# Antibody Fv designs against the SurA PpiC domain

The target is the PpiC domain of the chaperone SurA from Xylella fastidiosa.

Target sequence: ATEYHARHILVRITEKQKEAEAKAKIDTLRARIAGGADFQTVARESSEDANNSNQGGDLGWFPSDAFGADFGNHVKALADGNVSEPFRSAAGWHIVQRLG

Starting Fv, numbered sequentially along each chain: VH: QVQLVESGGGVVRPGRSLRLSCAASGFTFSDYEMNWVRQAPGKGLEWVAYISALGDTKYYRDSVKGRFTISRDDSKNTLYLQMNSLRTEDTAVYYCARIRLPDDFSSYIASGMDVWGLGTTVTVSS VL: DIVMTQSPLSLSVTPGEPASISCRSSQSLRFSRYPGFLDWYLQKPGHSPQLLIYLASNRASGVPDRFSGSGSGTEYTLKISRVEAEDVGVYYCMQSLQHPRTFGQGTKLEIK

In silico complex, binder last:
Amino acid sequence: ATEYHARHILVRITEKQKEAEAKAKIDTLRARIAGGADFQTVARESSEDANNSNQGGDLGWFPSDAFGADFGNHVKALADGNVSEPFRSAAGWHIVQRLG
Amino acid sequence: QVQLVESGGGVVRPGRSLRLSCAASGFTFSDYEMNWVRQAPGKGLEWVAYISALGDTKYYRDSVKGRFTISRDDSKNTLYLQMNSLRTEDTAVYYCARIRLPDDFSSYIASGMDVWGLGTTVTVSS
Amino acid sequence: DIVMTQSPLSLSVTPGEPASISCRSSQSLRFSRYPGFLDWYLQKPGHSPQLLIYLASNRASGVPDRFSGSGSGTEYTLKISRVEAEDVGVYYCMQSLQHPRTFGQGTKLEIK
């Protein structure tokens, strides 16, 4: 399908949060989720995507390349319900959970 | 200053090849998805090809698929268009364009070509 | 392929007056909560295209606020509240919903 439903957590790379710090932070968040923390709760607390963090990181339904082909390919690789390993985009470091 | 500069255009006969280059400066080239867009003399804009930031997803308009190859070399900050088996209908000014990165993350949608090169002219004639 | 149809194809405007350009798509460019995968470009005489509006209604950096975009679904409009001499050129809409990306035919704007 060329359409997905997903939620995500973003850790940005900024002057104060450089590559190594951002990677360490997203790895910590991924470990919390692997340890049983609720994805939506982690997103509300820690995602740096202010436009959806209050909604548990929900992106709604989107065309496969709406957030760039690289982001879409990470979602495509997941079965429904599954959570990705951390991955990089121009926006920063992501964890994504596919919902459809 | 953010800049894209195309080169490699010229006059060639049908069936020949050309390689276009697009040199990027003033921004982190490896972060950006890129398009080639062309414009035939006196005509409108026509999208030609797309490449993702990682370089592993590529799309082409049907009329060039199998003949043109888009590629990138991030170490040289350069986008390429290899054009094989050129036809008279490929005659155009070719622009490279970068696809905008959003200021906020909920609008991180691959939409809008915010920087365009000056164009390079390809003329295919017998 | 999504066909993009602009109207009018040409218009002549007195400086200081408004102008409006329509763009219709052969299928909806709306997707879920995203209202329109449609961009507007201006190509001034002798220049490369420049982005004016992305995602139907967002002005690109540096674009004056006299330019505005609206619409959803299959119908989109670019408005110029007060046309200035520097606004002459050809305006293109482009859909960014799916590949192949497709442009409208262009609308040439001239000063009367």

All structures and binding effects described here are computed predictions, not measurements.

## Design 1: VH Ile109→Leu

VH Ile109, in CDR-H3, rests against target Ala66 and Phe67. The model predicts improved binding for Ile109→Leu. Leucine touches the same pair, so moving the branch away from the backbone may simply fit this hydrophobic patch better. This becomes the running best.

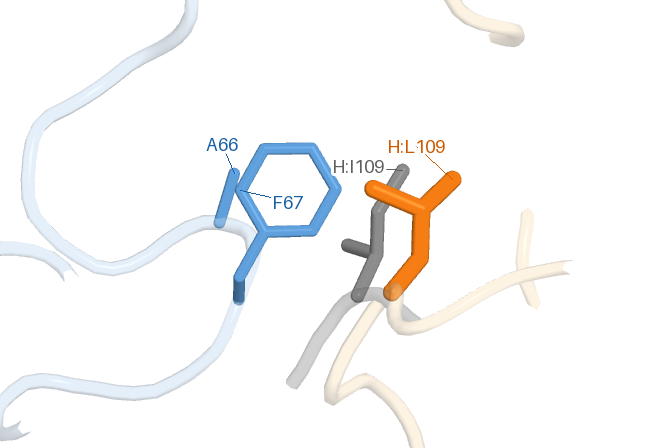
VH Ile109→Leu beside target Ala66 and Phe67, with the old side chain gray, the new one orange and target residues blue. Throughout, dashed lines are the polar contacts of just the one model drawn; the discussion ignores those that don't recur across predictions.

## Design 2: VH Phe105→Glu + VH Ser106→Asn + VL Tyr34→Ile

VH Phe105 contacts target Leu10, Arg12 and Ala91, and the VH Ser106 backbone hydrogen-bonds to target Asn51. VL Tyr34, in CDR-L1, bonds to the target's Leu59 backbone and touches its Phe67.

When these replacements are introduced, the predicted complex is far weaker. No reliable pose emerges. A charge in a largely nonpolar contact could be costly, but the three effects cannot be separated.

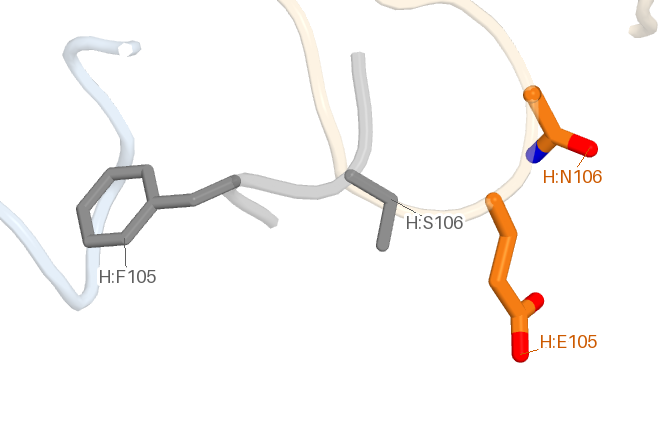
VH Phe105→Glu + VH Ser106→Asn, with the old binder overlaid on the new pose.

## Design 3: VH Tyr108→Asn + VH Leu109→Ile + VH Ala110→Pro

VH Tyr108 touches target Asp49 and Phe67, VH Leu109 covers target Ala66 and Phe67, and VH Ala110 shares a backbone hydrogen bond with that Ala66. This variant's predicted affinity probably stays level with the running best, which is retained.

The pose shifts: VH Asn108 makes no stable contact, while VH Ile109 and Pro110 meet target Phe67. New hydrogen bonds to target Asp65 and Asn51 may offset packing lost elsewhere.

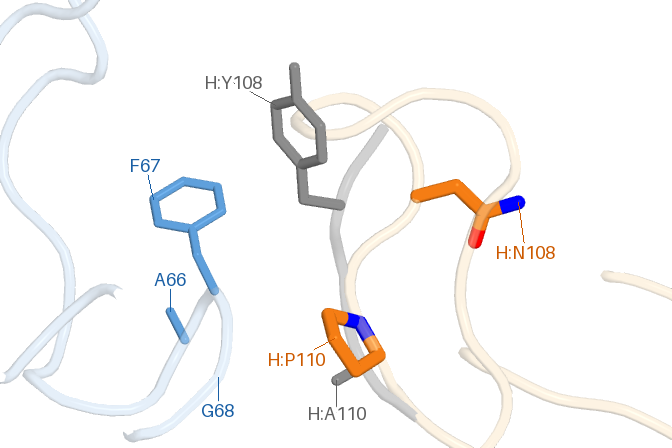
VH Tyr108→Asn + VH Ala110→Pro near target Ala66, Phe67 and Gly68, with the old binder overlaid on the new pose.

## Design 4: VH Asp31→Met + VH Leu54→Asn + VH Tyr108→His

VH Asp31 (CDR-H1) touches target Ala90, VH Leu54 (CDR-H2) engages target Asp70, and VH Tyr108 meets target Asp49 and Phe67. Relative to the running best, the replacements seem to slightly disfavor complex formation in the model.

VH Met31 keeps its contact, VH Asn54 adds a hydrogen bond to target Asp70, and VH His108 disengages. Contacts along CDR-H3 rearrange, leaving no clear cause.

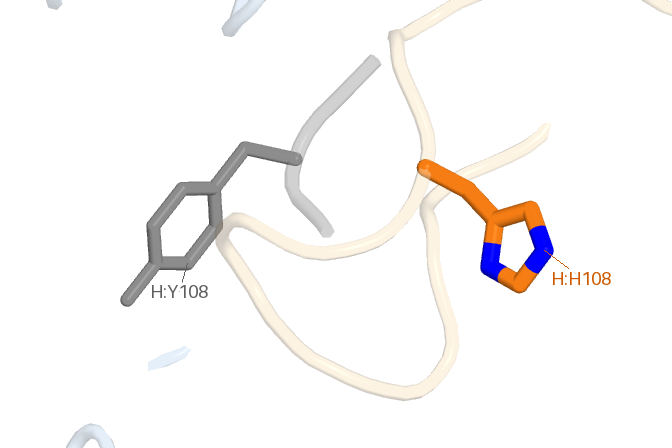
VH Tyr108→His, with the old binder overlaid on the new pose.

## Design 5: VL Leu29→Tyr

VL Leu29, in CDR-L1, has no lasting target contact. It would seem that Leu29→Tyr leaves predicted affinity higher. Tyrosine has none here either, and VL Ser32 loses its packing against target Trp61, so the contacts do not explain the gain. The replacement is carried forward.

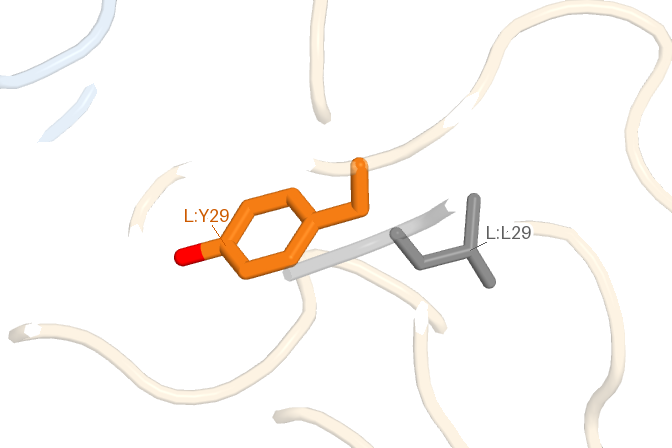
VL Leu29→Tyr in close-up.

## Design 6: VH Asp56→Glu + VH Tyr108→Asn + VL Phe31→Tyr

Neither VH residue consistently touches the target in the running best, while VL Phe31 lies against target Glu3, Trp61, Phe62 and Pro63. Model output for this trio is improved binding.

VL Tyr31 keeps that packing and adds a hydrogen bond to target Glu3. This may help, although the VH replacements, still without stable contacts, could act indirectly. All three are kept.

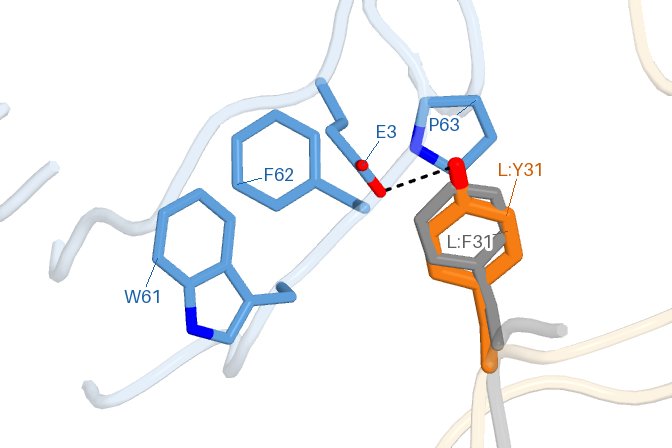
VL Phe31→Tyr beside target Glu3, Trp61, Phe62 and Pro63.

## Design 7: VH Asp31→Met + VH Thr57→Val + VL Tyr31→Trp

VH Asp31 touches target Ala90, VH Thr57 (CDR-H2) touches target Ala69 and bonds to its Asn73, and VL Tyr31 bonds to target Glu3. With these replacements, the modelled complex is weaker.

VH Met31 keeps its contact, but valine lacks threonine's hydroxyl and loses the hydrogen bond. VL Trp31 repacks toward target Phe67, reaching target Glu3 through its backbone. The lost bond or the bulkier ring could contribute.

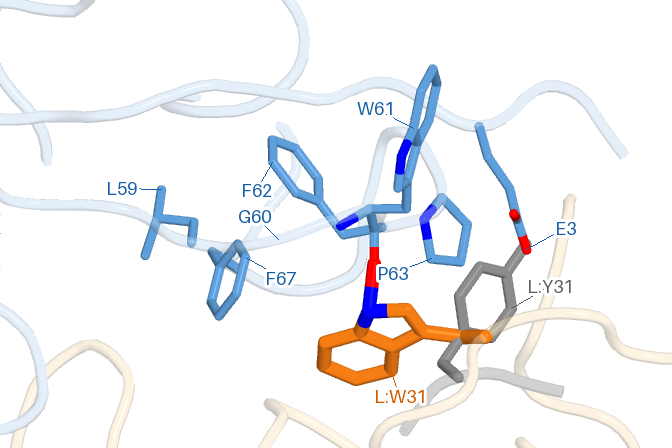
VL Tyr31→Trp near target Glu3, Trp61, Phe62 and Phe67.

## Design 8: VH Asp31→Ile + VH Phe105→Ile + VL Gln98→Phe

VH Phe105 now sits among target His8, Phe67, Phe71, Ala91 and His94. VH Asp31 touches target Ala90, and VL Gln98 (CDR-L3) touches target Ala1. This variant's predicted affinity probably sinks far below the running best.

VH Ile105 keeps target His8 but otherwise turns to the polar target residues Asp49 and Asn51. VH Ile31 only grazes the target, and VL Phe98 keeps its contact. Vacating the aromatic-rich pocket is a plausible cause.

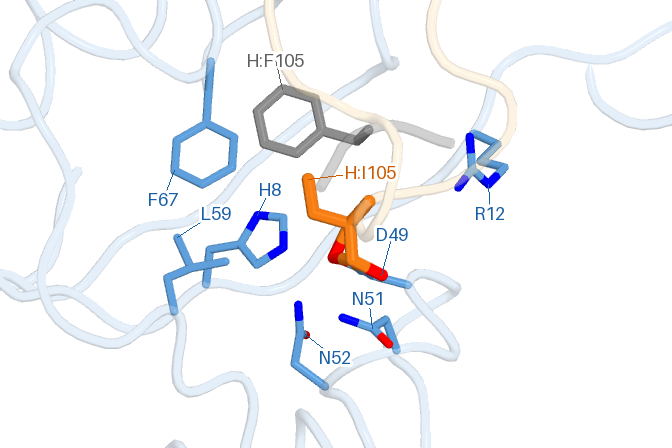
VH Phe105→Ile near target His8, Asp49, Asn51 and Phe67.

## Design 9: VH Ser106→Gly + VL Tyr31→Ser

VH Ser106 hydrogen-bonds to target Asp49, Asn51 and Asn52, and VL Tyr31 covers target Glu3 and Trp61 through Pro63. Relative to the running best, the pair seems to slightly disfavor modelled complex formation.

Both smaller residues scarcely reach their partners. A new salt bridge from VH Asp104 to target Arg12 may cushion the loss.

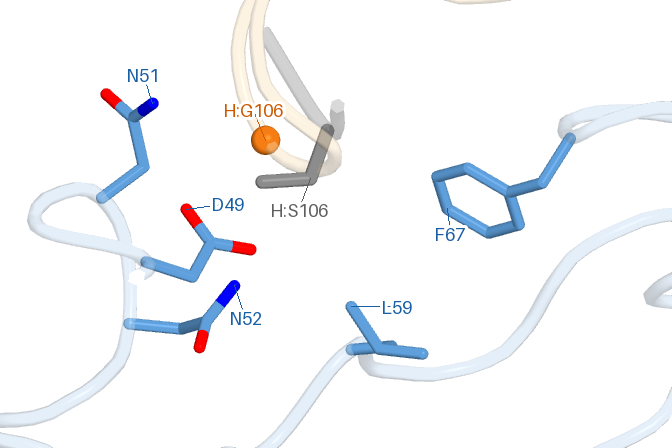
VH Ser106→Gly near target Asp49, Asn51 and Asn52.

## Design 10: VH Ile99→Val + VH Ala110→Pro

In CDR-H3, VH Ile99 has no stable target contact, and VH Ala110 bonds backbone to backbone with target Ala66. It would seem that this pair leaves predicted affinity slightly higher.

Proline, which lacks an amide hydrogen, loses that bond and leans on target Phe67. It may also stiffen the loop, though neither replacement is isolated. Both join the running best.

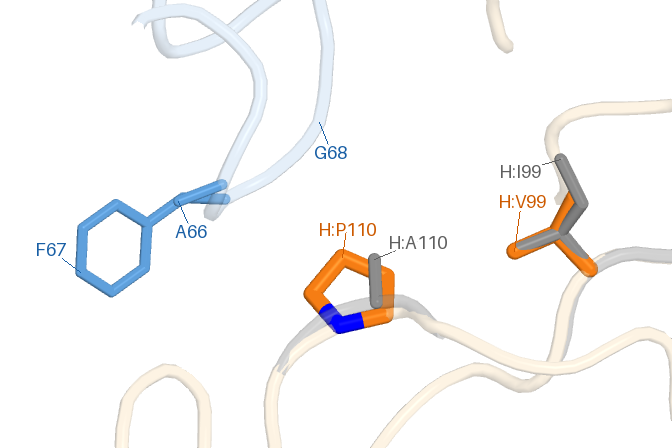
VH Ile99→Val + VH Ala110→Pro with target Ala66, Phe67 and Gly68.

## Design 11: VL Tyr31→Trp + VL Arg33→His + VL Tyr34→Ile

VL Tyr31 bonds to target Glu3, VL Arg33 bonds to target Gln55 and forms a salt bridge with its Asp58, and VL Tyr34 bonds to the target Leu59 backbone. The model predicts essentially unaltered binding.

VL Trp31 keeps its bond, VL His33 switches to target Trp61, and VL Ile34 touches only target Phe62. A new salt bridge from VL Arg30 to target Glu3 may compensate. The running best stands.

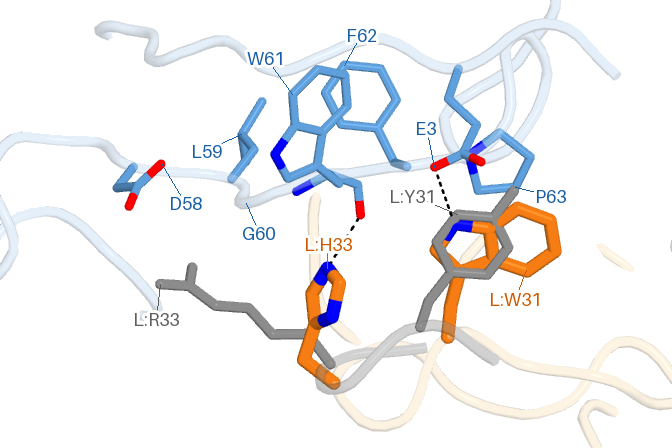
VL Tyr31→Trp + VL Arg33→His near target Glu3, Asp58 and Trp61.

## Design 12: VL Tyr31→Gly

VL Tyr31 bonds to target Glu3 and lies along target Trp61 through Pro63. When glycine is introduced, the predicted complex is about as tight as before.

The ring's packing disappears, but the glycine backbone bonds to target Glu3, and VH gains contacts. The ring thus appears dispensable in this background. The running best keeps tyrosine.

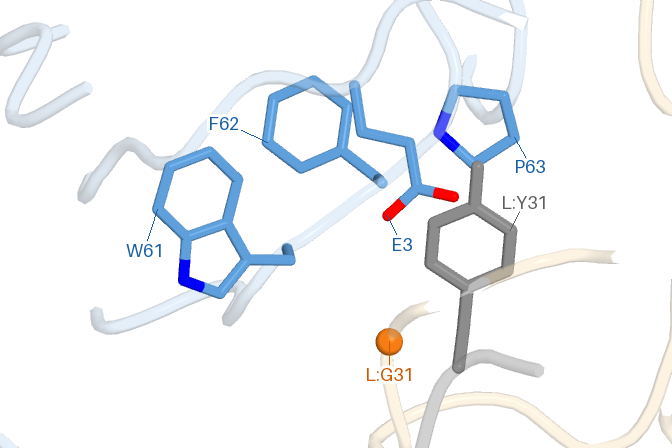
VL Tyr31→Gly beside target Glu3, Trp61, Phe62 and Pro63.

## Design 13: VH Thr57→Ser + VL Tyr34→Leu + VL His99→Tyr

VH Thr57 engages target Ala69 and Asn73, VL Tyr34 engages target Leu59, Phe62 and Phe67, and VL His99 (CDR-L3) brushes target Asp65. This variant's predicted affinity probably falls below the running best.

VH Ser57 keeps its hydrogen bond but loses target Ala69, VL Leu34 retains only target Phe62, and VL Tyr99 rests on target Asp65. The lost contacts may outweigh the added one.

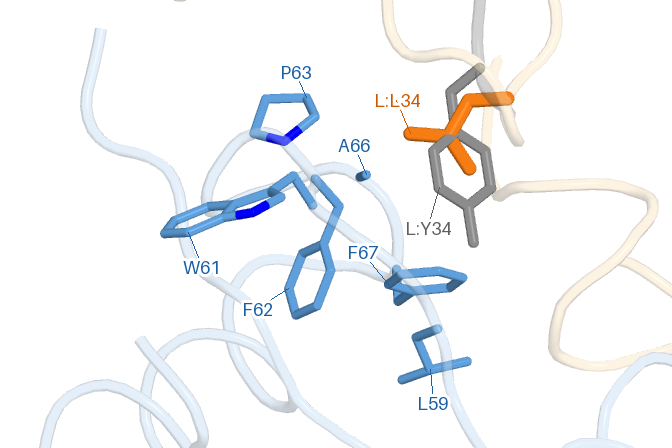
VL Tyr34→Leu near target Leu59, Phe62 and Phe67.

## Design 14: VH Phe105→Asn + VL Tyr34→Leu

VH Phe105 fills the target's aromatic-rich pocket, and VL Tyr34 contacts target Leu59, Phe62 and Phe67. Relative to the running best, the pair seems to strongly disfavor complex formation in the model.

VH Asn105 finds no stable partner, VH Ser106 loses its bonds to target Asp49 and Asn51, and VL Leu34 again keeps only target Phe62. A small polar amide probably cannot stand in for the phenyl ring.

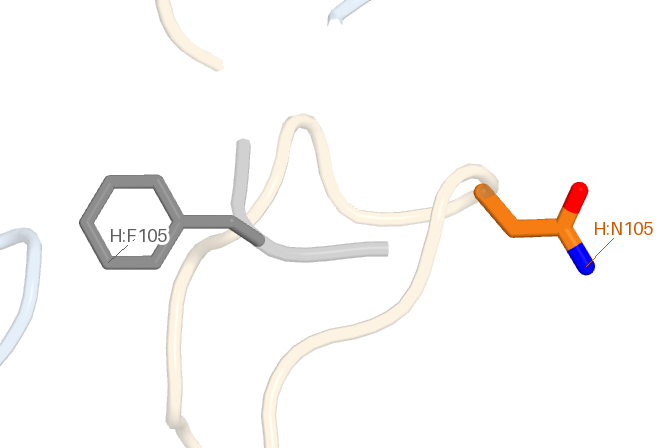
VH Phe105→Asn, with the old binder overlaid on the new pose.

## The overall best and what the predictions favor

Design 10 is the overall best, with a confidently modelled interface and far better predicted binding than the start. It carries VH Asp56→Glu + Ile99→Val + Tyr108→Asn + Ile109→Leu + Ala110→Pro and VL Leu29→Tyr + Phe31→Tyr.

Final Fv: VH: QVQLVESGGGVVRPGRSLRLSCAASGFTFSDYEMNWVRQAPGKGLEWVAYISALGETKYYRDSVKGRFTISRDDSKNTLYLQMNSLRTEDTAVYYCARVRLPDDFSSNLPSGMDVWGLGTTVTVSS VL: DIVMTQSPLSLSVTPGEPASISCRSSQSYRYSRYPGFLDWYLQKPGHSPQLLIYLASNRASGVPDRFSGSGSGTEYTLKISRVEAEDVGVYYCMQSLQHPRTFGQGTKLEIK

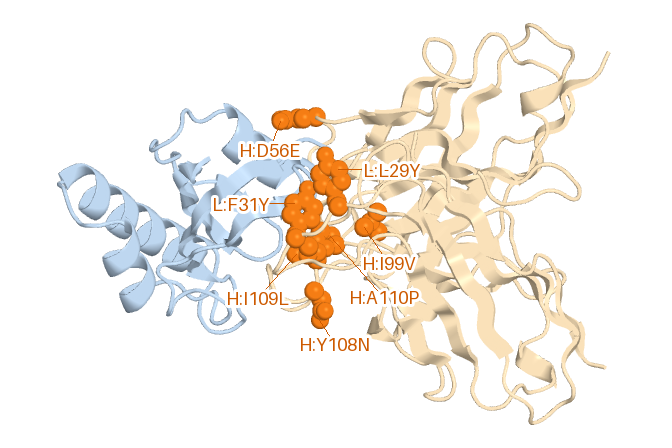
The final complex, with the target pale blue, the binder pale orange and side chains that differ from the start as orange spheres.

The predictions favor a hydrophobic CDR-H3 gathered around target Phe67: phenylalanine at VH 105, leucine over isoleucine at VH 109, and proline accepted at VH 110. Polar contacts surround it, with VH Ser106 bonding to target Asp49, Asn51 and Asn52, and CDR-H2 holding target Asp70. Threonine seems to suit VH 57, offering both a methyl for target Ala69 and a hydroxyl for target Asn73.

In CDR-L1, tyrosine is favored at VL 29, although its contact with target Ala1 appears only in later models. VL 31 tolerates even glycine, and VL Arg33 and Tyr34 appear replaceable in at least one combination.

Above all, the predictions argue against replacing VH Phe105 with an acidic, polar or smaller aliphatic residue, and more mildly against altering VH Thr57 or Ser106. These cautions are inferences, since each of those replacements comes paired with others.